# A Helical Minibinder on an RNA Recognition Motif

A phenylalanine sits at the very end of the target chain, its ring within reach of the binder's first and second helices. Beside it lies a sheet bearing more aromatic side chains, bordered by arginines. The target is the RNA recognition motif (RRM) domain of the single-stranded TG1-3 DNA-binding protein from Schizosaccharomyces pombe, and its partner is a helical minibinder of 86 residues.

Target sequence: NSIYVSGLSVTLTNEGLKEMFDAYNPTRARIAVRSLPPYIIRRIKLRGEQRRGRGFGFVSFANAEDQSRAIEEMNGKQVGDLTLVVKSAVF

Starting design: GYSRKVQRIIIRVGRNAKNFVRKNPGISAEIVRNAILFLMDEAIDEMGLSDEELEQADEVTEMFEEAGDNAIALFQELRARAEAAQ

Backbone model:
Amino acid sequence: NSIYVSGLSVTLTNEGLKEMFDAYNPTRARIAVRSLPPYIIRRIKLRGEQRRGRGFGFVSFANAEDQSRAIEEMNGKQVGDLTLVVKSAVF
Amino acid sequence: GYSRKVQRIIIRVGRNAKNFVRKNPGISAEIVRNAILFLMDEAIDEMGLSDEELEQADEVTEMFEEAGDNAIALFQELRARAEAAQ
């Protein structure tokens, strides 16, 4: 029971994405991050910085009802200058 | 050629991508491409790759990012090559 979410700020974190969907009791949220060489990733971690997102991610739910509510209520919603795309994504 | 771990990632992600398309009828190619990128990231995190293997996995990811609408076909070709190398 997962959704695909795009229209995300490239600065959004996994925690931020999960929080965005708190009303629907998400179990997990993961943003897709930009690919980088390993030594750069280590440097980013040492500095306490976050990797830039690709603008999309996935959110999981424990049940189909919460998933359906999230899609119905959040798809097309404006967040800043961006419009969320929220679609079913069953793995 | 790619290391055995990177080959395993390609095979795993290719299989999971095929299953993802089957489970999501009518899903757009853009979402499938993005799901493959996500599946790559998860497999890389789980596999415990060396720095050299991470660079190989990054190369595969970049090839996929550049494939656009051809992303599914590219990944299945890479999967077939990885399976042949086993």

All structures and binding effects described here come from computation, and none has been measured in a laboratory.

In the starting design, the binder's helix 1 and the following loop meet that terminal Phe91 and its neighbours, Ala89 and Val90. Helix 2 crosses the target's Tyr4, Phe56 and Phe58, while helix 3 reaches the target's Pro38, Arg42 and Arg54. Every substitution is made in the binder, and each candidate is built on the best design so far.

## Helix 2 and the aromatic sheet

The first candidate changes asparagine 34 to tyrosine and glutamate 65 to threonine. It is predicted to engage the target far less tightly than the starting design. Originally, Asn34 in helix 2 hydrogen-bonds to the target's Tyr4 and rests against both Tyr4 and Phe56, while Glu65 in helix 3 forms a salt bridge with the target's Arg54. The variant cannot be placed reliably on the target. A bulky ring may crowd the sheet, and threonine cannot form a salt bridge, but the effects cannot be separated here.

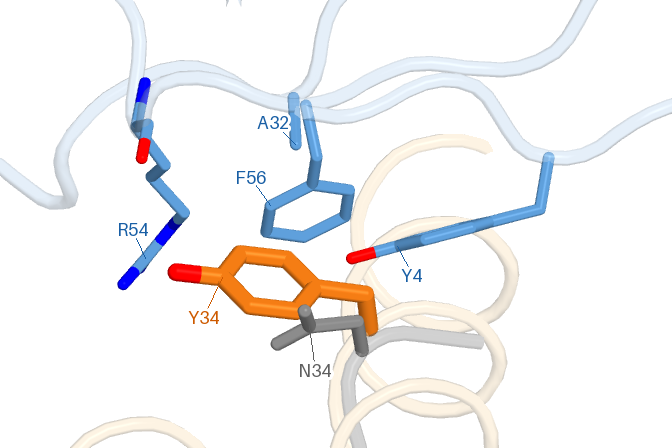
Asparagine 34 to tyrosine, laid onto the earlier pose, with the old side chain in gray, the new one in orange and the target's Tyr4, Ala32, Arg54 and Phe56 in blue. Only one of the repeated predictions is pictured each time, with dashes for its possible hydrogen bonds; some don't hold up in repeat predictions, and the text doesn't count them.

The next candidate changes asparagine 34 to glutamate and isoleucine 72 to tyrosine. Its computed performance is far worse than that of the start, and again no dependable pose emerges. Ile72, in helix 4, has no lasting contact with the target. A negative charge against the aromatic sheet is therefore the likelier cause, although this pair alone cannot establish it.

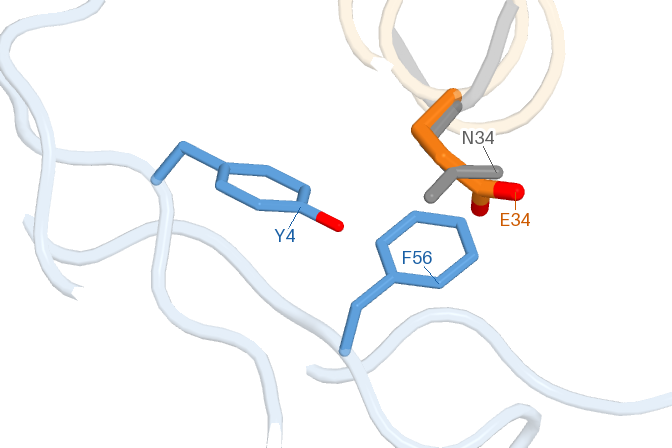
Asparagine 34 to glutamate, laid onto the earlier pose beside the target's Tyr4 and Phe56.

Changing valine 32 to isoleucine and arginine 81 to glutamate gives a binder expected to be indistinguishable from the start. These positions, in helices 2 and 4, make no persistent target contact before or after. Elsewhere, acidic residues of helix 2 trade salt bridges to the target's Arg30 for others to its Arg51 and Arg54, with no evident net benefit. The starting design stays in place.

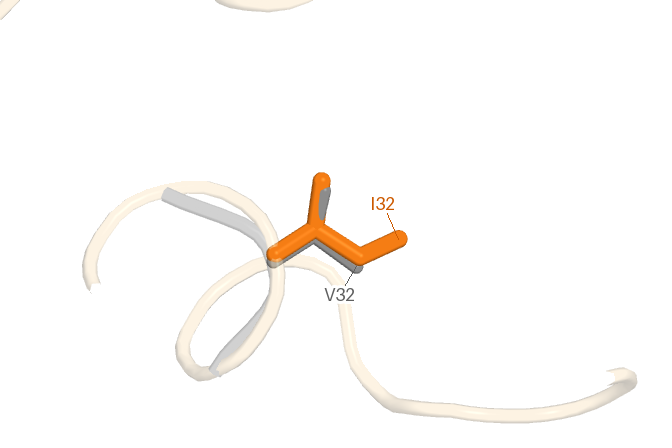
Valine 32 to isoleucine, with no target residue near enough to be drawn.

With asparagine 34 changed to valine alone, the binder is predicted to hold the target less tightly than the start does. Valine cannot keep the hydrogen bond to the target's Tyr4 and settles against its Ala32, Phe56 and Phe58. The whole pose shifts, and the binder's Phe20, Lys23 and Asn24 each lose some contact with the target's tail. The asparagine thus appears to help set the binder's position on the sheet.

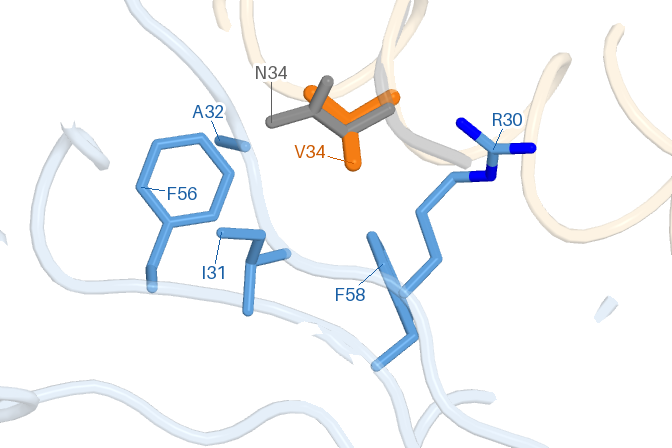
Asparagine 34 to valine, with the old binder laid onto the new pose near the target's Ala32, Phe56 and Phe58.

## Helix 1, its loop and the target's tail

Phenylalanine 20 to tryptophan, in helix 1, performs far worse in the model than the starting design. Phe20 lies against the target's Ala89, Val90 and Phe91. The larger indole gives up Val90 and extends to the target's Tyr4 and Phe58, while the binder's Lys23 loses its packing and backbone hydrogen bond to Phe91. The extra bulk seems to disturb a close fit around the tail, even though the new ring reaches further.

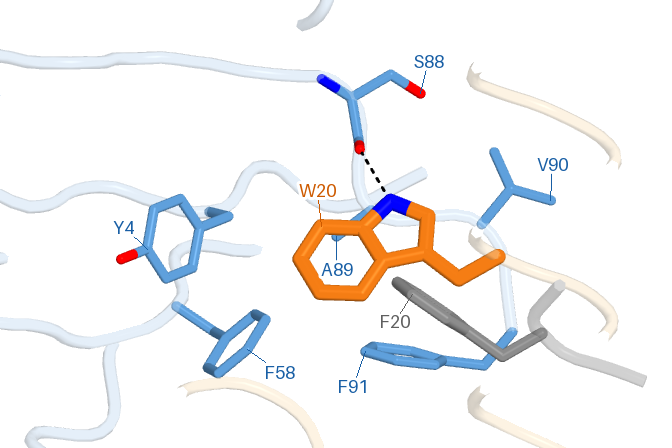
Phenylalanine 20 to tryptophan among the target's Tyr4, Phe58, Ala89, Val90 and Phe91.

Asparagine 24 to phenylalanine is expected to bind far more loosely than the start. From the loop after helix 1, Asn24 touches the target's Ala89 and Val90 and hydrogen-bonds to the backbone of Val90. The variant has no trustworthy placement, so its contacts are unknown. Plausibly, a large ring with no hydrogen-bonding group is a poor partner for exposed backbone.

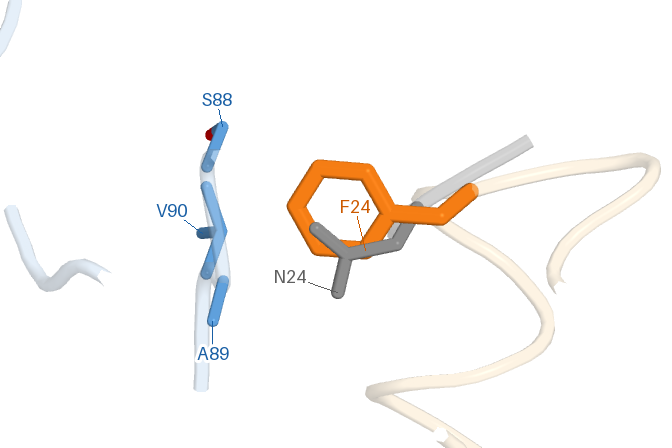
Asparagine 24 to phenylalanine, laid onto the earlier pose beside the target's Ser88, Ala89 and Val90.

The binder with lysine 18 changed to arginine is predicted to engage the target about as tightly as the start, which remains the best design so far. This helix 1 position keeps its positive charge and stays out of steady contact. A salt bridge between the binder's Asp45 and the target's Arg30 disappears at no apparent cost.

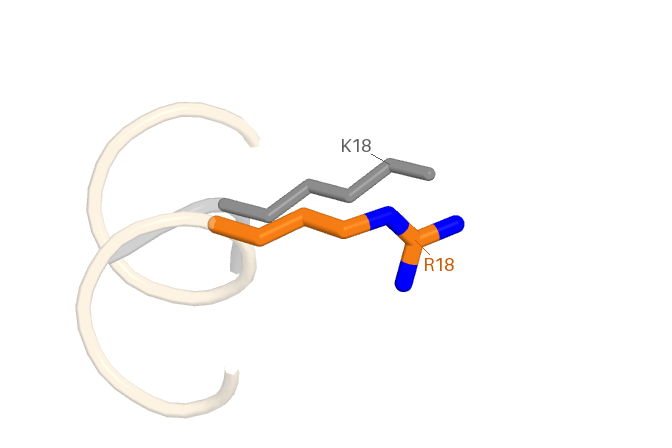
Lysine 18 to arginine, with no target residue within drawing range.

## Along helix 2

The candidate changing aspartate 41 to glutamine performs better than the start in the prediction. Asp41 only grazes the target's Val33, whereas Gln41 hydrogen-bonds to the backbone of the target's Ile31 and Val33 and lies against Ala32. Glutamine is longer, and its amide can both donate and accept hydrogen bonds, which probably suits this stretch of main chain. The binder's Phe38 loses contact with the target's Phe91, but the balance is favorable, and Gln41 is carried forward.

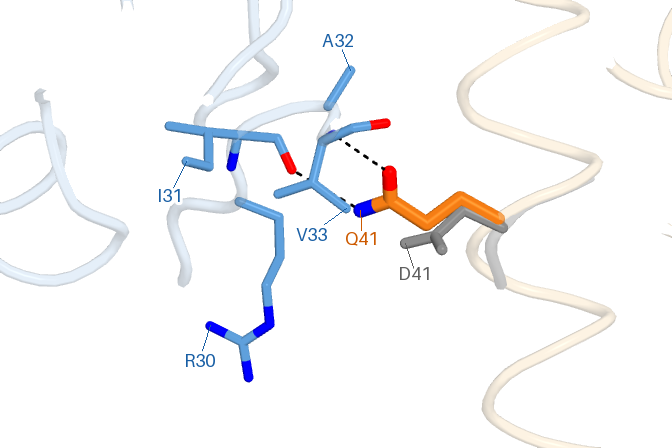
Aspartate 41 to glutamine beside the target's Arg30, Ile31, Ala32 and Val33.

Alanine 35 to tyrosine, together with leucine 37 to aspartate, is expected to bind far more loosely than the Gln41 design. Ala35 scarcely reaches the target's Phe58, while Tyr35 presses on both Phe58 and Phe91. Asp37 replaces leucine's packing against the target's Arg54 and Phe56 with a salt bridge to Arg54. Meanwhile, the binder's Gln41 loses its hold on the target's Ile31 and Ala32. The new contacts may come at the expense of the helix's seating, though neither substitution can be blamed alone.

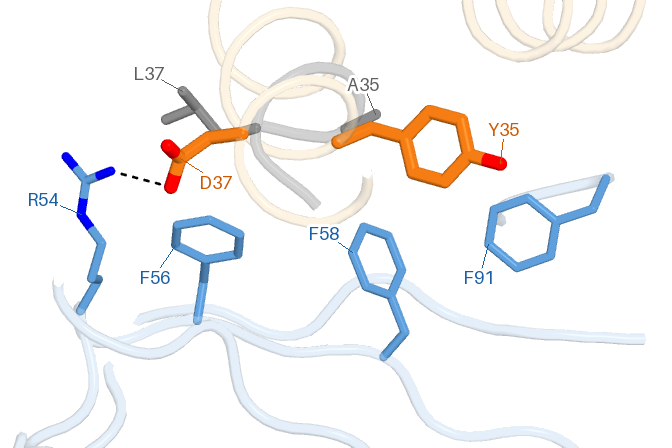
Alanine 35 to tyrosine and leucine 37 to aspartate, with the target's Arg54, Phe56, Phe58 and Phe91.

## The rim and the centre of the site

With leucine 54 changed to lysine in helix 3, the binder is modelled to engage about as tightly as the best design so far. Both side chains lean on the target's Pro38, presumably because lysine's hydrocarbon stem can stand in for leucine. The new charge lies near the target's similarly charged Arg51 without an evident net penalty. This candidate is not retained.

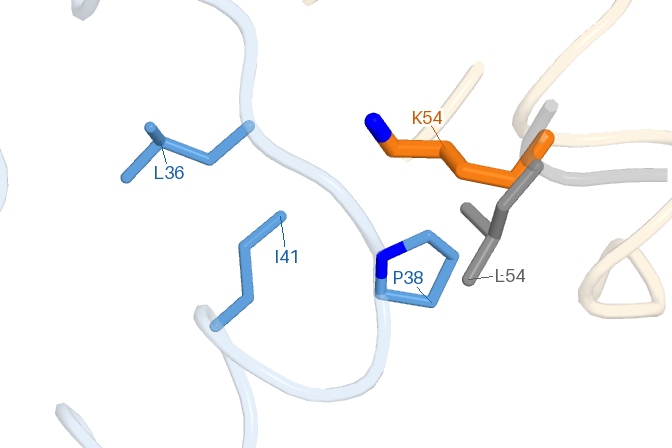
Leucine 54 to lysine near the target's Leu36, Pro38 and Ile41.

Asparagine 19 to arginine is computed to perform on par with the Gln41 design and is also set aside. Asn19, in helix 1, has no regular partner on the target, and the longer arginine merely brushes the target's Phe91. The binder's Lys23 stops packing against that same residue.

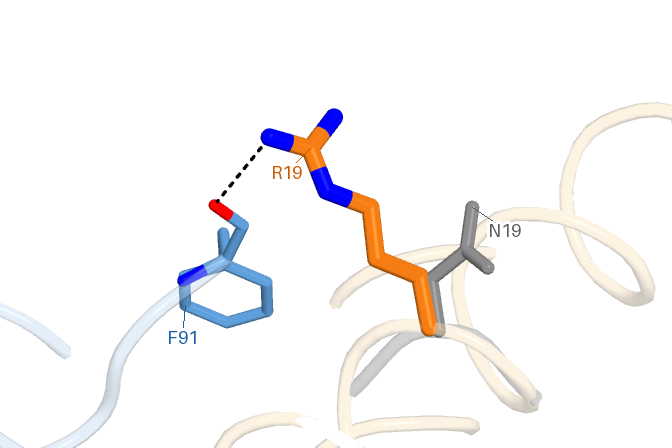
Asparagine 19 to arginine beside the target's Phe91.

For asparagine 34 to isoleucine, the prediction is far looser binding than that of the best design so far. Isoleucine keeps contact with the target's Tyr4 and Phe56 and adds Phe58, but the hydrogen bond to Tyr4 is gone. Taken with the valine result, and less directly with tyrosine and glutamate, this suggests that the site favors a compact, neutral hydrogen-bonding group despite its aromatic surroundings.

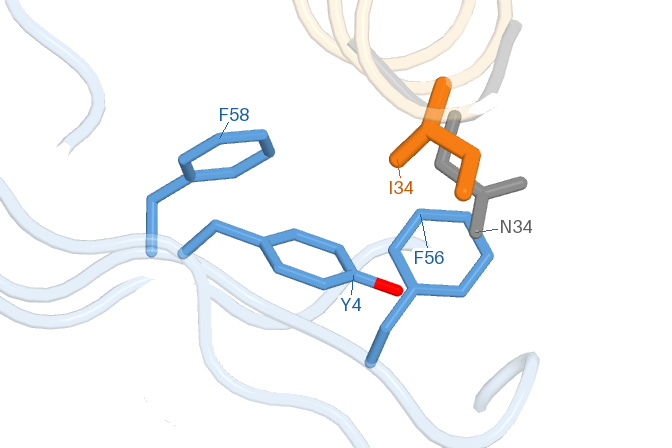
Asparagine 34 to isoleucine against the target's Tyr4, Phe56 and Phe58.

The binder with asparagine 24 changed to glycine is predicted to engage far less tightly than the Gln41 design. Removing the side chain removes its packing and backbone hydrogen bond to the target's Val90, and the binder's Phe20 and Lys23 also lose contacts with the tail. Since both phenylalanine and glycine fare badly, the amide itself probably helps secure this end of the interface.

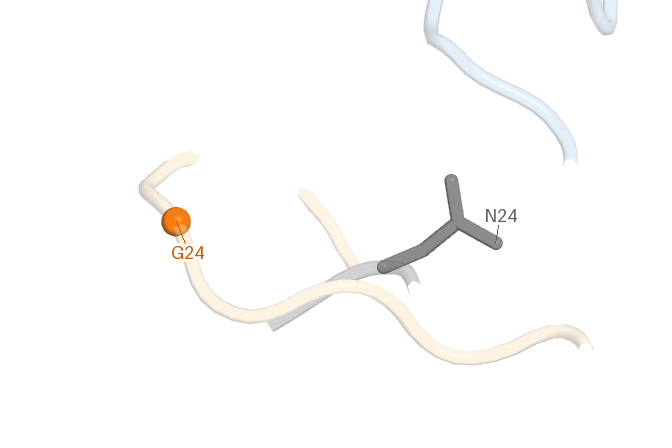
Asparagine 24 to glycine, with the old binder laid onto the new pose and no target residue close enough to draw.

Asparagine 16 to arginine, in helix 1, performs about as well in the model as the Gln41 design, which stays in place. Asn16 makes no sustained contact, and arginine only skims the target's Phe91. As at binder position 19, a glancing touch seems to add little.

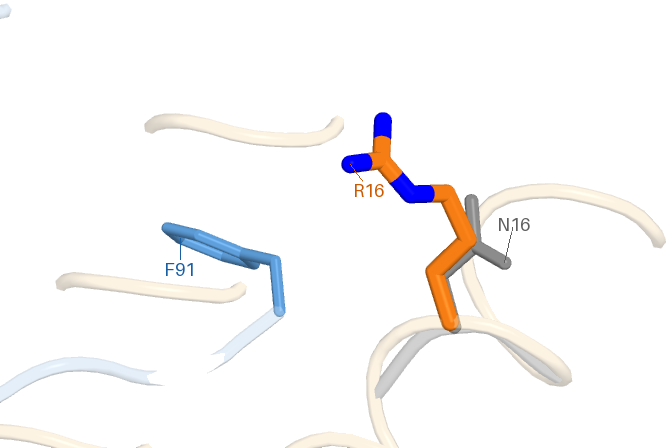
Asparagine 16 to arginine near the target's Phe91.

## The arginine border and the helix behind it

Leucine 54 to lysine, now combined with glutamate 65 to glutamine, is expected to bind more tightly than the best design so far. Lys54 again keeps the contact with the target's Pro38 and sits near its Arg51. Gln65 hydrogen-bonds to the target's Arg54 in place of the former salt bridge. The binder's Glu62 takes up a bridge to that arginine and hydrogen-bonds to the target's Ser35, while the binder's Leu37 leaves Arg54. Because lysine alone makes no clear difference, the gain probably comes from glutamine or from the combination. Both are carried forward.

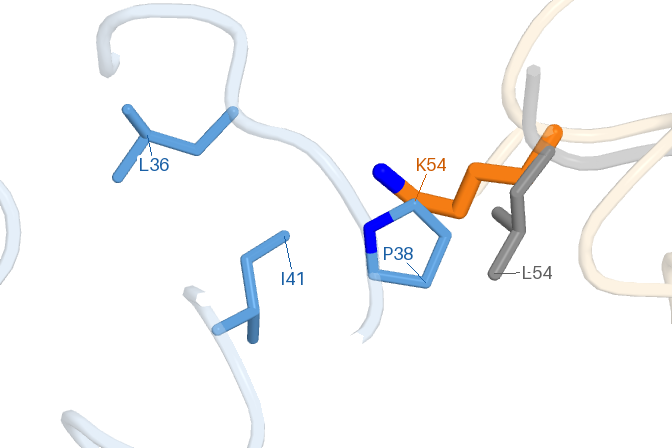
Leucine 54 to lysine, shown with the target's Leu36, Pro38 and Ile41.

With isoleucine 72 changed to tyrosine, the binder is predicted to engage more tightly than the best design so far, and Tyr72 is kept. Neither residue at this helix 4 position steadily touches the target, so the contacts do not explain the gain. The result does add to the suspicion that Glu34 caused the earlier loss when paired with Tyr72, although the background now differs.

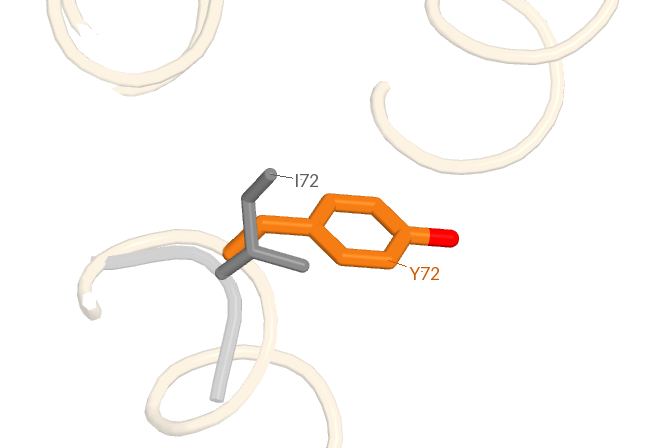
Isoleucine 72 to tyrosine, with no target residue near enough to appear.

Phenylalanine 38 to glutamate, in helix 2, is computed to perform far worse than the Tyr72 design. Phe38 lies against the target's Arg30 and Phe58. Glutamate still touches Phe58 and forms a salt bridge with Arg30, while the binder's Gln41 loses contact with the target's Ala32. The ion pair apparently cannot repay the loss of a broad, flat ring and the cost of drawing a carboxylate out of water.

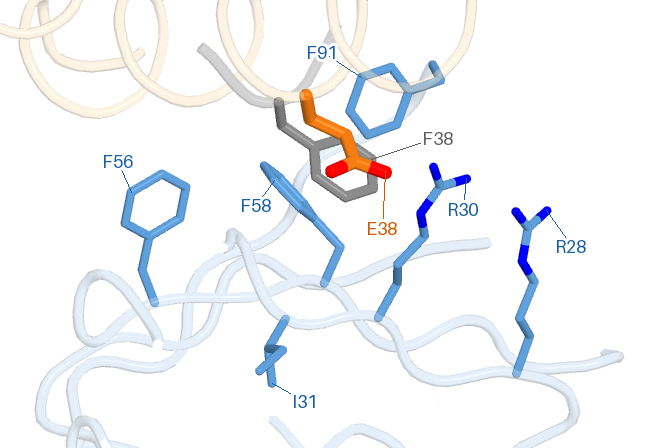
Phenylalanine 38 to glutamate among the target's Arg28, Arg30, Phe56, Phe58 and Phe91.

Phenylalanine 75 to alanine is expected to bind more tightly than the Tyr72 design and is carried forward. This helix 4 position has no stable target contact in either form, but the binder's Ala35 now rests on the target's Phe91. Removing the ring may let the helices settle differently, though the contacts offer only this indirect clue.

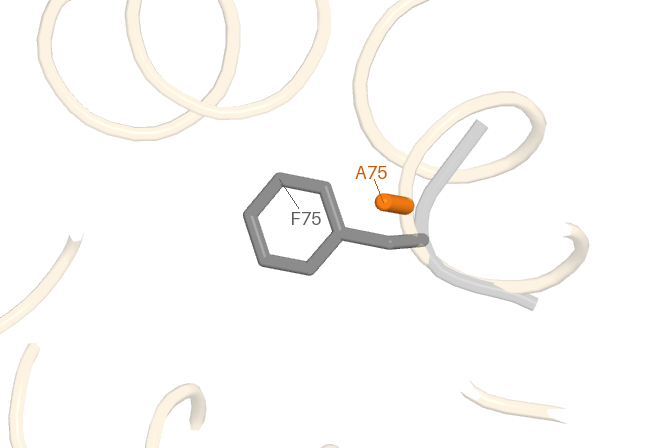
Phenylalanine 75 to alanine, with no target residue close enough to be shown.

The binder with aspartate 51 changed to lysine is predicted to engage far less tightly than the Ala75 design. Asp51, in helix 3, touches the target's Pro38 and forms a salt bridge with its Arg42. Lysine loses both interactions and puts a positive charge beside the arginine. Turning attraction into repulsion is the likely cause, and the aspartate stays.

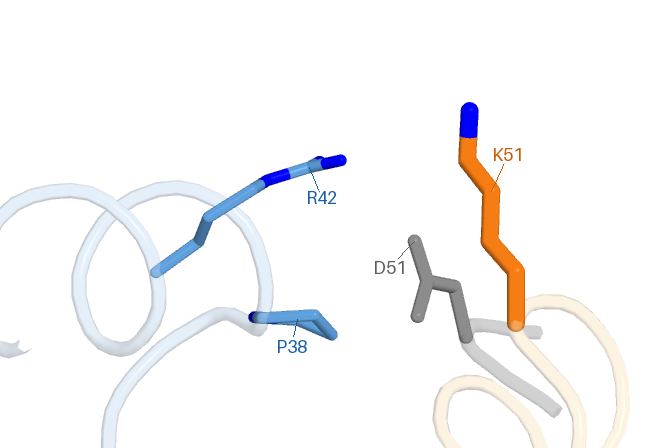
Aspartate 51 to lysine beside the target's Pro38 and Arg42.

## The interface as a whole

The best design overall combines aspartate 41 to glutamine, leucine 54 to lysine, glutamate 65 to glutamine, isoleucine 72 to tyrosine and phenylalanine 75 to alanine. It is predicted to perform far better than the start, and its interface is modelled with confidence.

Final design: GYSRKVQRIIIRVGRNAKNFVRKNPGISAEIVRNAILFLMQEAIDEMGLSDEEKEQADEVTEMFQEAGDNAYALAQELRARAEAAQ

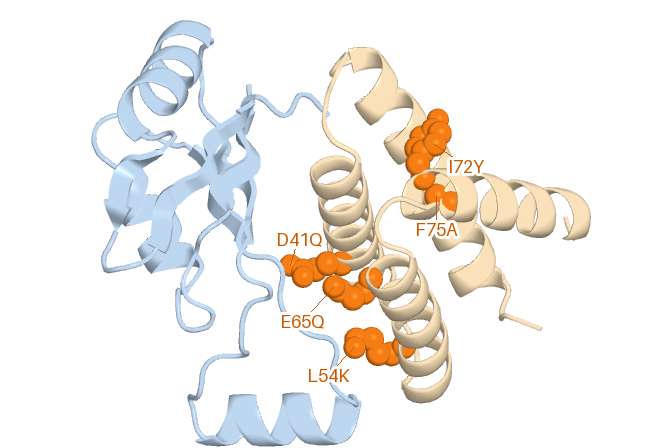
The final complex, with the target in pale blue, the binder in pale orange and the side chains that differ from the start as orange spheres.

The predictions favor neutral amides where the target offers hydrogen-bonding partners: the binder's Asn24 for the backbone of Val90, Asn34 for Tyr4, and Gln41 for the backbone of the target's Ile31 and Val33. They also favor phenylalanine at binder position 20, against the tail, and at position 38, against the target's Arg30 and Phe58. Along helix 3, they favor an acid at position 51 facing the target's Arg42, and Glu62 with Gln65 around its Arg54. Binder position 54 accepts leucine or lysine. Away from the interface, Tyr72 and Ala75 are preferred for reasons that remain uncertain.

The same predictions argue against hydrophobic replacements for the binder's Asn24 or Asn34, glycine at 24, a larger ring at 20, an acid at 38, a positive charge at 51, and Tyr35 paired with Asp37. On this surface, a new contact is seldom expected to help if it displaces a well-placed hydrogen bond or ring.